Biochemist: The target is the ribonuclease P protein component from Chitinophagaceae: MIKATLNKTERLKSRKIIDALFKEGRGVSSFPIRITYRILPATDHTLQAGFTASSRTFKRAVHRNRIKRLLREAYRHQKADLLTVLESSGIKLAIFIIFTGKELPDYAIVEEKMKSALRKLKEQLINPGKAKA

The starting antibody Fv, numbered sequentially along each chain, is: VH: DVQLQESGPSLVKPSQTLSLTCSVTGDPKKVPLLSWIRKFPGNRLEYMGYVYNKDIPDYNPSLKSRISITRDTSKNQYYLDLNSVTTEDTATYYCANLQLSYWGQGTLVTVSA VL: DIVLTQSPATLSVTPGNSVSLSCRASQSVDGDLHWYQQKSHESPRLLIKATSKRLSGIPSRFSGSGSGTDFTLSINSVETEDFGMYFCQQAYDVTVTFGGGTKLEIK

The predicted pose of the binder on its target:
């Protein structure tokens, strides 16, 4: 079994970076998952990730926390290929993973669409002239 | 390894555009992205911005209205344009990789009438 | 922006003695704090990344420590080649910033 972790240095904490991700960040989507991203200069943190669900759509905190947990679990298990691309490219990245659906998801759909969204992100980083916003 | 070399004019008049080139030689794959940094008289360093491929620039907000960073991948060159300069833009200008672990030698640009 | 305050501004030392250079951040930088050396007429050289990770080729007399807002670069048994400027730099924030520097000079 491959152990997937999300340690302290992989957690996106800076409020200013989070704000920039929502204002100026580029993104990829695989409904119901959207990933916004920003390249960070000069940091030692290869990849930092944050997770959210819309408070407009999900009014109850227990629902948002469950969605965030599902996002983190799927991401934690699937991030390795993205990390490899970033390390070989010398790129440091901050991402914010957003659930954009209207209903509470099961893990199977989150897992499937996380895989698709992370693949699109890797492709956009390798071939940015071909990327679609 | 990799070598970074800044070039351009050493004297620019106020209100003009400061234009510099960074040439990447040796192993340009080690510098997939390039940053510009400047050092003012008095040893203050300021990160200016970078470009990731020609479509994704990122600039220091304090310079965002005046700065342009571009690249020519066929020549392994990166360009800095800083518009509407004043004497306060007098500094030594460096190019460096994104991690700031490979730096050019720097070029002093004086803005003076 | 995150302000990095370095102290002292100038540090006079006799070769062979040990010194500590301080960098204090206006808010936590979560260990994303880096140290550079710049000798006269040279470009900055990255010494230590992420608080304490010494780069390849940097002498073991250089070490970094700290957390949160308070960081230290230590030089054990200063050598004559170590004199020059030292800068800290944070990359935690969207805007990269540098400290004002400490000049290490011969006593």
């Amino acid at each position: 079994m491959i152990k997937a972790t999300l340690n302290k240095t992989e957690r996106l904490k800076s409020r200013k970076i989070i704000d920039a991700l929502f204002k100026e960040g580029r993104g990829v989507s695989s409904f119901p998952i959207r990933i916004t991203y920003r390249i960070l200069p000069a940091t030692d943190h290869t990849l930092q990730a944050g997770f959210t669900a819309s408070s407009r759509t999900f009014k109850r905190a227990v629902h948002r926390n469950r969605i965030k947990r599902l996002l983190r679990e799927a991401y934690r298990h699937q991030k390795a290929d993205l990390l490899t691309v970033l390390e070989s490219s010398g790129i440091k990245l901050a991402i914010f993973i957003i659930f954009t659906g209207k209903e509470l998801p099961d893990y199977a759909i989150v897992e499937e669409k996380m895989k698709s969204a992370l693949r699109k992100l890797k492709e956009q980083l390798i071939n940015p002239g071909k990327a679609k916003a | 390894d990799v070598q970074l070399q800044e070039s351009g004019p050493s004297l620019v008049k106020p209100s003009q555009t400061l234009s510099l080139t960074c040439s990447v030689t040796g192993d340009p794959k080690k510098v997939p992205l390039l940053s510009w940094i400047r050092k003012f008289p008095g040893n203050r360093l300021e990160y200016m911005g970078y470009v990731y491929n020609k479509d994704i620039p990122d600039y220091n907000p304090s310079l965002k209205s005046r700065i342009s960073i571009t690249r020519d991948t066929s020549k392994n060159q990166y360009y800095l344009d800083l518009n509407s300069v004043t004497t306060e833009d007098t500094a030594t200008y460096y190019c460096a990789n994104l991690q700031l672990s490979y730096w050019g030698q720097g070029t002093l640009v004086t803005v003076s009438a | 922006d995150i302000v990095l305050t370095q102290s002292p501004a100038t540090l006079s030392v006799t070769p062979g003695n040990s010194v500590s250079l301080s960098c204090r951040a206006s808010q936590s930088v979560d260990g994303d704090l880096h140290w550079y050396q710049q000798k006269s007429h040279e470009s900055p050289r990255l010494l230590i990344k992420a608080t304490s990770k010494r780069l390849s080729g940097i002498p073991s007399r250089f070490s970094g420590s700290g957390s949160g807002t308070d960081f230290t670069l230590s030089i054990n048994s200063v050598e004559t080649e170590d004199f020059g400027m030292y800068f800290c730099q944070q990359a935690y924030d969207v805007t990269v910033t540098f400290g004002g520097g400490t000049k290490l000079e011969i006593k």

All structures and binding effects here are computed predictions rather than laboratory measurements.

H:Tyr52, in CDR-H2, touches the target's Ile39 and Pro128 and hydrogen-bonds to its Leu125 backbone. Could mutating it to Ser weaken the interaction?

Structural biologist: Unlikely; predicted binding stays similar, so the starting design remains our reference. Serine only grazes Ile39, but H:Lys54 gains a hydrogen bond to the Asn127 backbone, perhaps compensating. Residues without a chain prefix are always the target's.

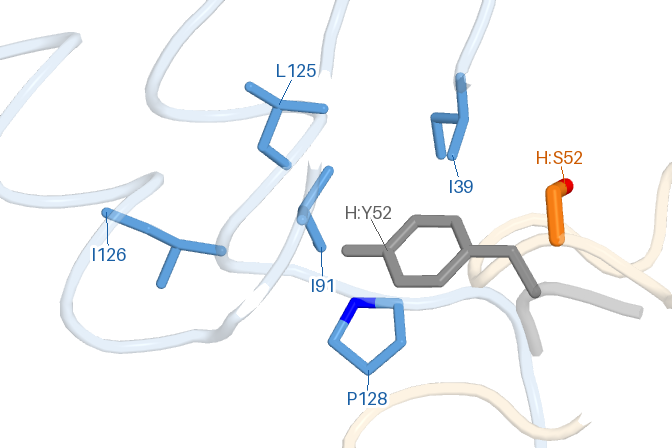
H:Tyr52 to Ser, with the old side chain gray, the new one orange, and target residues including Ile39, Leu125 and Pro128 blue. Here and below, any dashes link polar atoms that lie close in one sampled model; only those that persist from model to model count as bonds in the text.

Biochemist: L:Ala50, in CDR-L2, rests against Asp44. Does L:Ala50 to Tyr make the association less stable?

Structural biologist: Yes, in the model it does. No reliable binding arrangement emerges, so I can only infer that a ring is too bulky beside this target loop.

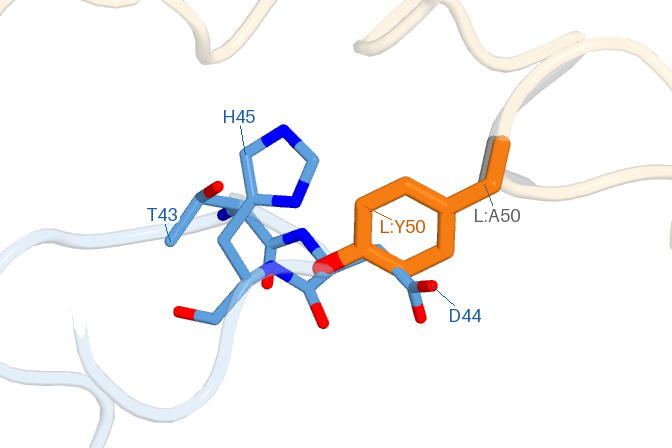
L:Ala50 to Tyr, overlaid on the reference pose, with Thr43, Asp44 and His45.

Biochemist: L:Ala91, in CDR-L3, sits against Ala42 and Thr43. Is the L:Ala91 to His variant a weaker or stronger partner?

Structural biologist: Far weaker, by prediction. Its placement is uncertain, but a polar ring probably cannot fit where the methyl group meets the loop.

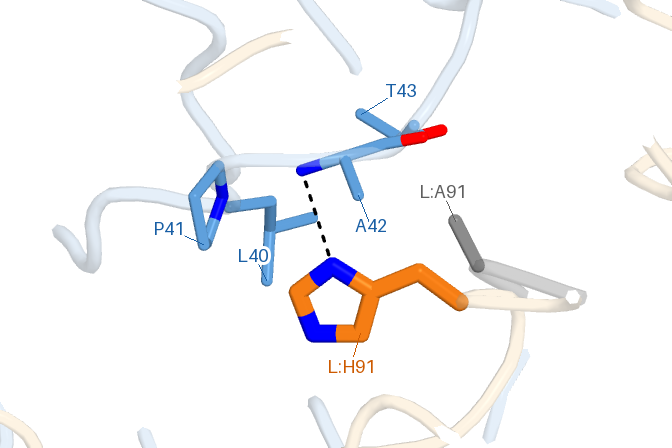
L:Ala91 to His, beside Pro41, Ala42 and Thr43.

Biochemist: H:Leu98, in CDR-H3, touches Pro41 and makes a backbone-to-backbone hydrogen bond with Ala42. Could H:Leu98 to Tyr weaken binding?

Structural biologist: Yes, the prediction is weaker binding. The complex cannot be modelled with confidence; the larger side chain may obstruct the close approach those backbones need.

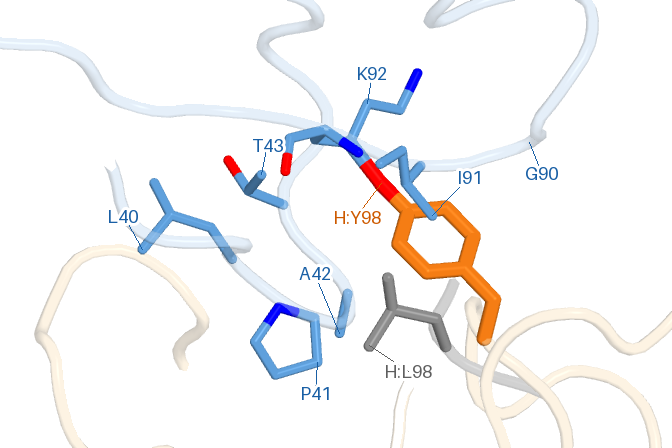
H:Leu98 to Tyr, near Pro41, Ala42 and Ile91.

Biochemist: Back at L:Ala91, against Ala42 and Thr43, does a mutation to Ser destabilize the association?

Structural biologist: Yes, the computed association is less stable, though it suffers less than with histidine. The geometry is unclear. Serine adds little bulk, so burying an unpartnered hydroxyl may be the cost.

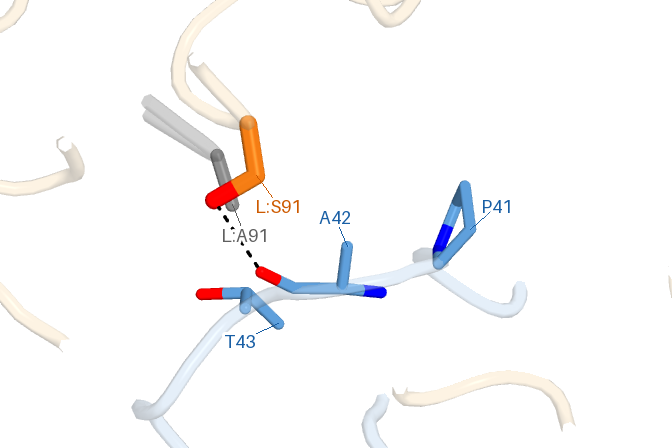
L:Ala91 to Ser, with Pro41, Ala42 and Thr43.

Biochemist: L:Asp32, in CDR-L1, lies against Thr43 and hydrogen-bonds to it and to the Asp44 backbone. Does L:Asp32 to Thr give a weaker or stronger partner?

Structural biologist: Weaker, the prediction suggests, with no dependable structure. Threonine's hydroxyl probably cannot replace a carboxylate that accepts hydrogen bonds from neighbouring loop residues.

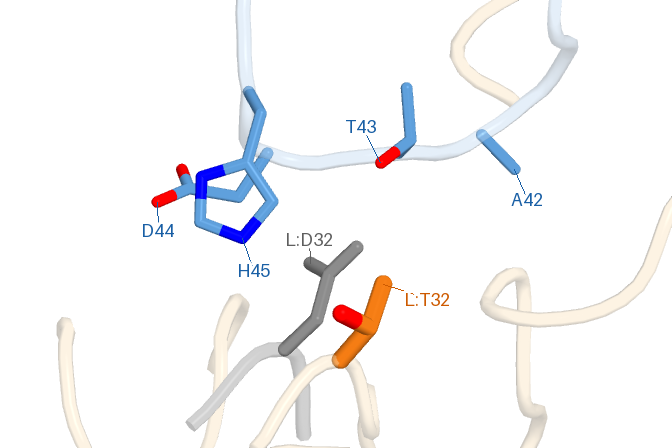
L:Asp32 to Thr, beside Thr43 and Asp44.

Biochemist: Take H:Lys30 to Asn, L:Gly31 to Leu and L:Leu33 to Ile together. These CDR1 residues make no lasting target contact. Could the combination weaken the interaction?

Structural biologist: Unlikely; modelled binding is about the same. The replacements don't engage the target either, which probably explains it. The reference is still the starting design.

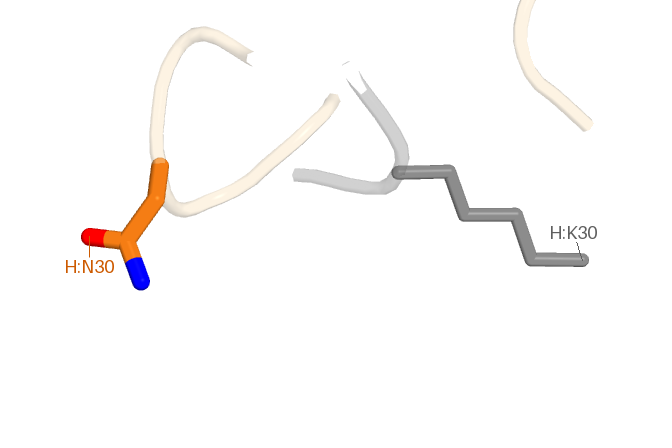
H:Lys30 to Asn, with the earlier binder overlaid on the new pose and no target residue close enough to draw.

Biochemist: L:Val94, in CDR-L3, touches Lys16 and Ile17 on a target helix. Does L:Val94 to Ile make the association less stable?

Structural biologist: No, it is predicted to become more stable, and this variant becomes the reference. Isoleucine keeps those contacts and also reaches Arg38 on a strand. Its extra carbon plausibly fills space between helix and strand while preserving valine's branched, nonpolar character.

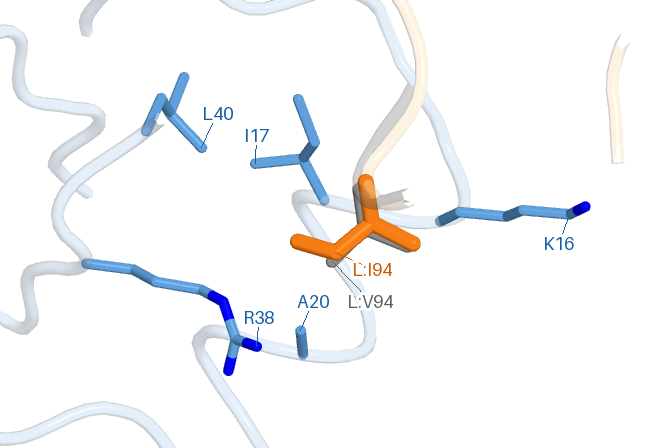
L:Val94 to Ile, among Lys16, Ile17 and Arg38.

Biochemist: H:Val31, in CDR-H1, has no consistent contact with the target. Is the H:Val31 to Asn variant a weaker or stronger partner?

Structural biologist: Stronger, it appears from the model, so it is the new reference. The asparagine stays off the target too. Elsewhere, L:Gln89 gains a hydrogen bond to the Ala42 backbone and H:Leu33 leaves Ile39. The effect may be indirect; the contacts don't clearly explain it.

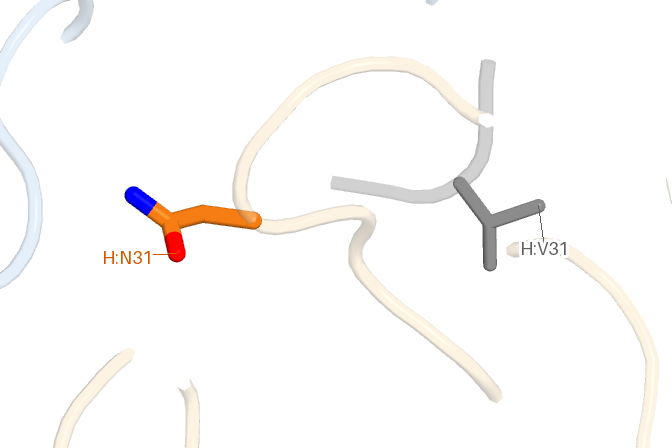
H:Val31 to Asn, with the earlier binder overlaid on the new pose and no target residue within drawing range.

Biochemist: L:Asp93, in CDR-L3, lies along Lys16 and forms a salt bridge with it. Could L:Asp93 to Ile weaken the interaction?

Structural biologist: Yes, it likely does, according to the prediction. Isoleucine still touches Lys16, but the salt bridge is gone. Nonpolar contact apparently cannot substitute for charge pairing on this basic helix.

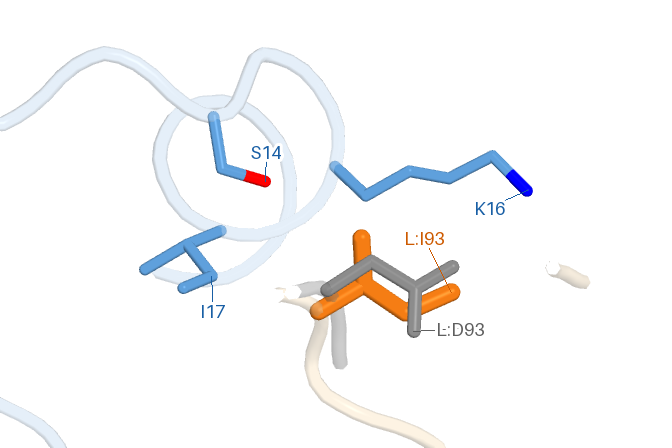
L:Asp93 to Ile, with Ser14, Lys16 and Ile17.

Biochemist: And L:Ala91 to Thr, where alanine meets Ala42 and Thr43? Does the association become less stable?

Structural biologist: Yes, much less stable in the calculation, with no trustworthy arrangement. Threonine combines serine's hydroxyl with a branch near the backbone. Taken with histidine and serine, it suggests a tight site that tolerates neither bulk nor polarity.

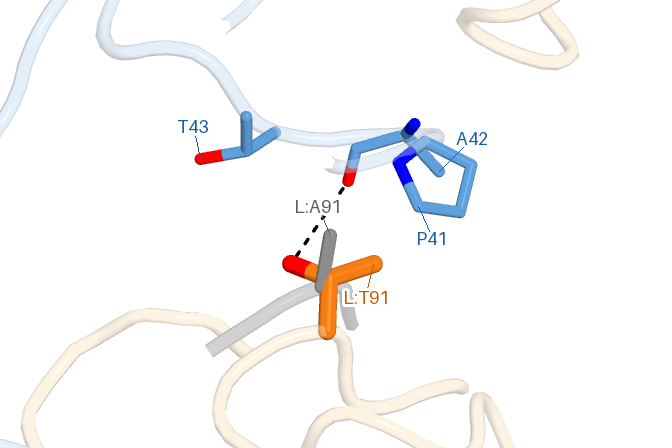
L:Ala91 to Thr, next to Pro41, Ala42 and Thr43.

Biochemist: H:Leu33, in CDR-H1, now touches Ile91. Does H:Leu33 to Ile make a weaker or stronger partner?

Structural biologist: Apparently neither, as predicted binding hardly changes, and the reference stays. Isoleucine keeps the Ile91 contact, although L:Asp93 no longer nestles against Lys16. Either hydrophobic isomer seems to suit this spot.

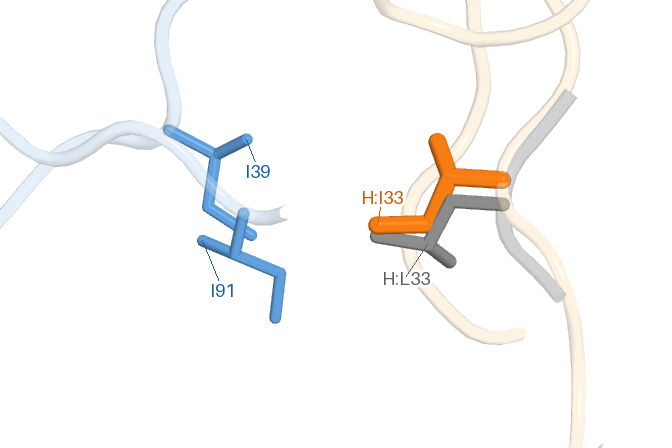
H:Leu33 to Ile, near Ile39 and Ile91.

Biochemist: Returning to H:Leu98, with its Pro41 contact and backbone bond to Ala42, could a mutation to Gly weaken the interaction?

Structural biologist: Unlikely; it is expected to strengthen it, and this variant becomes the reference. The Pro41 contact disappears, but the backbone bond survives. H:Asp55 now meets Pro128 and Gly129, and H:Ile56 meets Ile39, while L:Gln89 and L:Val96 lose their contacts with Ala42. Since tyrosine went the other way, I infer that room matters here: removing the side chain may let the heavy chain settle more comfortably.

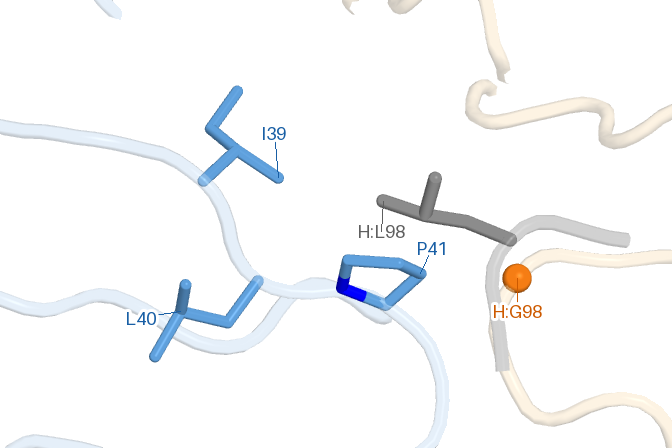
H:Leu98 to Gly, beside Ile39, Leu40 and Pro41.

Biochemist: L:Tyr92, in CDR-L3, rests on Ser14. Does L:Tyr92 to Met destabilize the association?

Structural biologist: No, computed stability is about the same, so the reference stands. Methionine merely brushes Ser14 and Ile17. L:Gln89 and L:Val96 regain Ala42, while H:Asp55 loses Gly129 and L:Asp1 loses a salt bridge to Lys16. These shifts may cancel, and the ring seems dispensable.

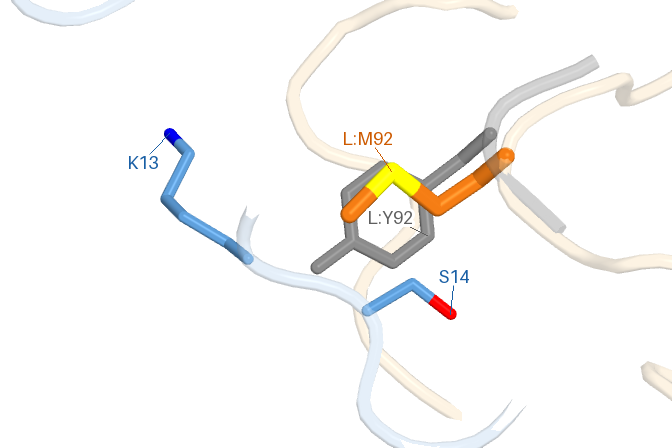
L:Tyr92 to Met, with Lys13 and Ser14.

Biochemist: Consider H:Lys29 to Ile in CDR-H1, with H:Asn53 to Gln and H:Pro57 to Thr in CDR-H2. The lysine has no regular target contact, the asparagine touches Pro128, and the proline skims Arg26. Is this variant a weaker or stronger partner?

Structural biologist: Stronger, by prediction, and it takes over as the reference. H:Ile29 reaches Ser89. H:Gln53 keeps Pro128 and hydrogen-bonds to the Leu125 and Ile126 backbones, while H:Thr57 still only skims Arg26. H:Asp55 loses Pro128 and Gly129. Glutamine's length may let it reach free carbonyls at the helix end, but the mutations came together, so none can be credited alone.

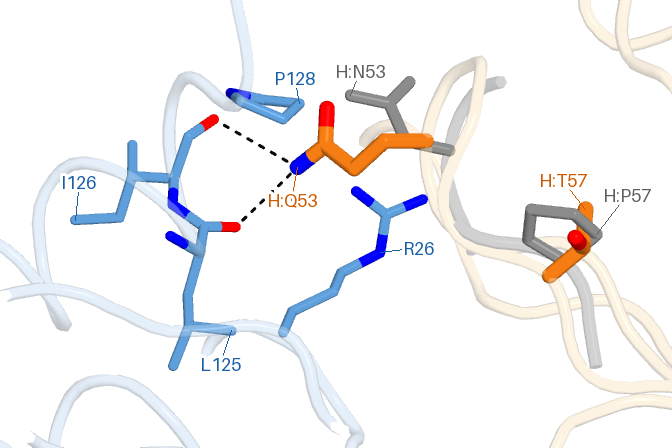
H:Asn53 to Gln and H:Pro57 to Thr, with Arg26, Leu125, Ile126 and Pro128.

Biochemist: H:Tyr50, in CDR-H2, lies against Ile39 and Pro41 and hydrogen-bonds to the Ile39 backbone. Could H:Tyr50 to Ile weaken the interaction?

Structural biologist: Yes, predicted binding is far weaker, and no convincing complex emerges. Isoleucine offers neither a flat ring nor a hydroxyl, so it probably loses both the broad contact and the bond to the strand.

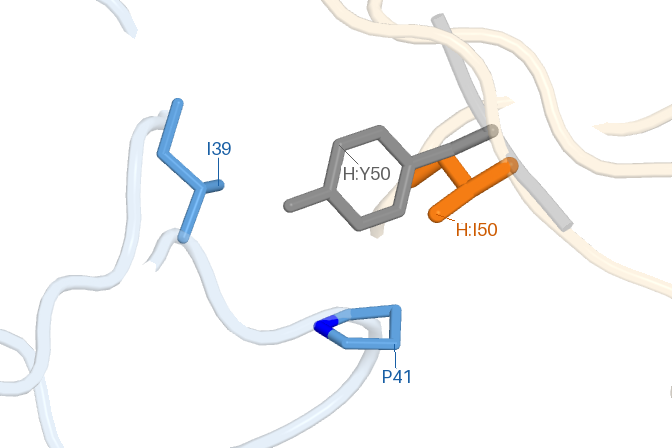
H:Tyr50 to Ile, beside Ile39 and Pro41.

Biochemist: Which design comes out best overall?

Structural biologist: The one carrying L:Val94 to Ile, H:Val31 to Asn, H:Leu98 to Gly, H:Lys29 to Ile, H:Asn53 to Gln and H:Pro57 to Thr. It is predicted to bind far better than the start, with a confidently modelled interface.

Its sequence is: VH: DVQLQESGPSLVKPSQTLSLTCSVTGDPIKNPLLSWIRKFPGNRLEYMGYVYQKDITDYNPSLKSRISITRDTSKNQYYLDLNSVTTEDTATYYCANGQLSYWGQGTLVTVSA VL: DIVLTQSPATLSVTPGNSVSLSCRASQSVDGDLHWYQQKSHESPRLLIKATSKRLSGIPSRFSGSGSGTDFTLSINSVETEDFGMYFCQQAYDITVTFGGGTKLEIK

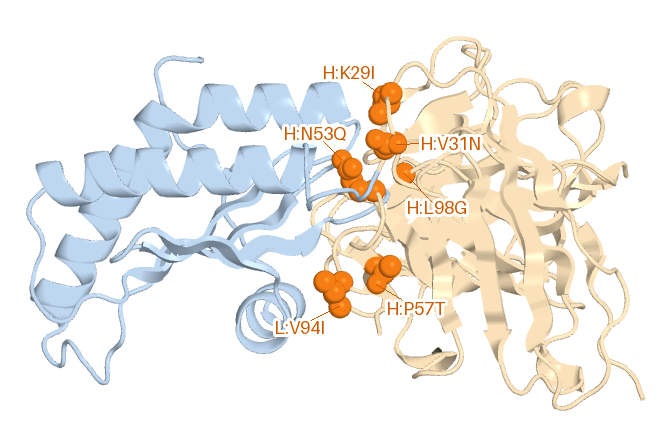
The whole final complex, with the target pale blue, the binder pale orange, and side chains that differ from the start as orange spheres.

Biochemist: So what does this target want from a binder?

Structural biologist: The predictions favor a close fit around its Ile39 to Asp44 stretch, with hydrogen bonds to the backbone. That means tyrosine at H:50, aspartate at L:32, alanine at L:50 and L:91, and glycine at H:98, where the main chain does the bonding.

Around that, they favor aspartate at L:93 for Lys16 and isoleucine at L:94 against Ile17 and Arg38. Salt bridges from H:Asp58 to Arg38, L:Asp30 to Lys13 and L:Lys53 to Asp44 also appear in the final model, though no variant tests them. H:Ile29, H:Gln53 and H:Thr57 are favored as a set, and H:Asn31 for unclear reasons. H:33, H:52 and L:92 tolerate the substitutions tried.

They argue against bulky rings at L:50 or H:98, larger or polar residues at L:91, and giving up H:Tyr50, L:Asp32 or the charge at L:93.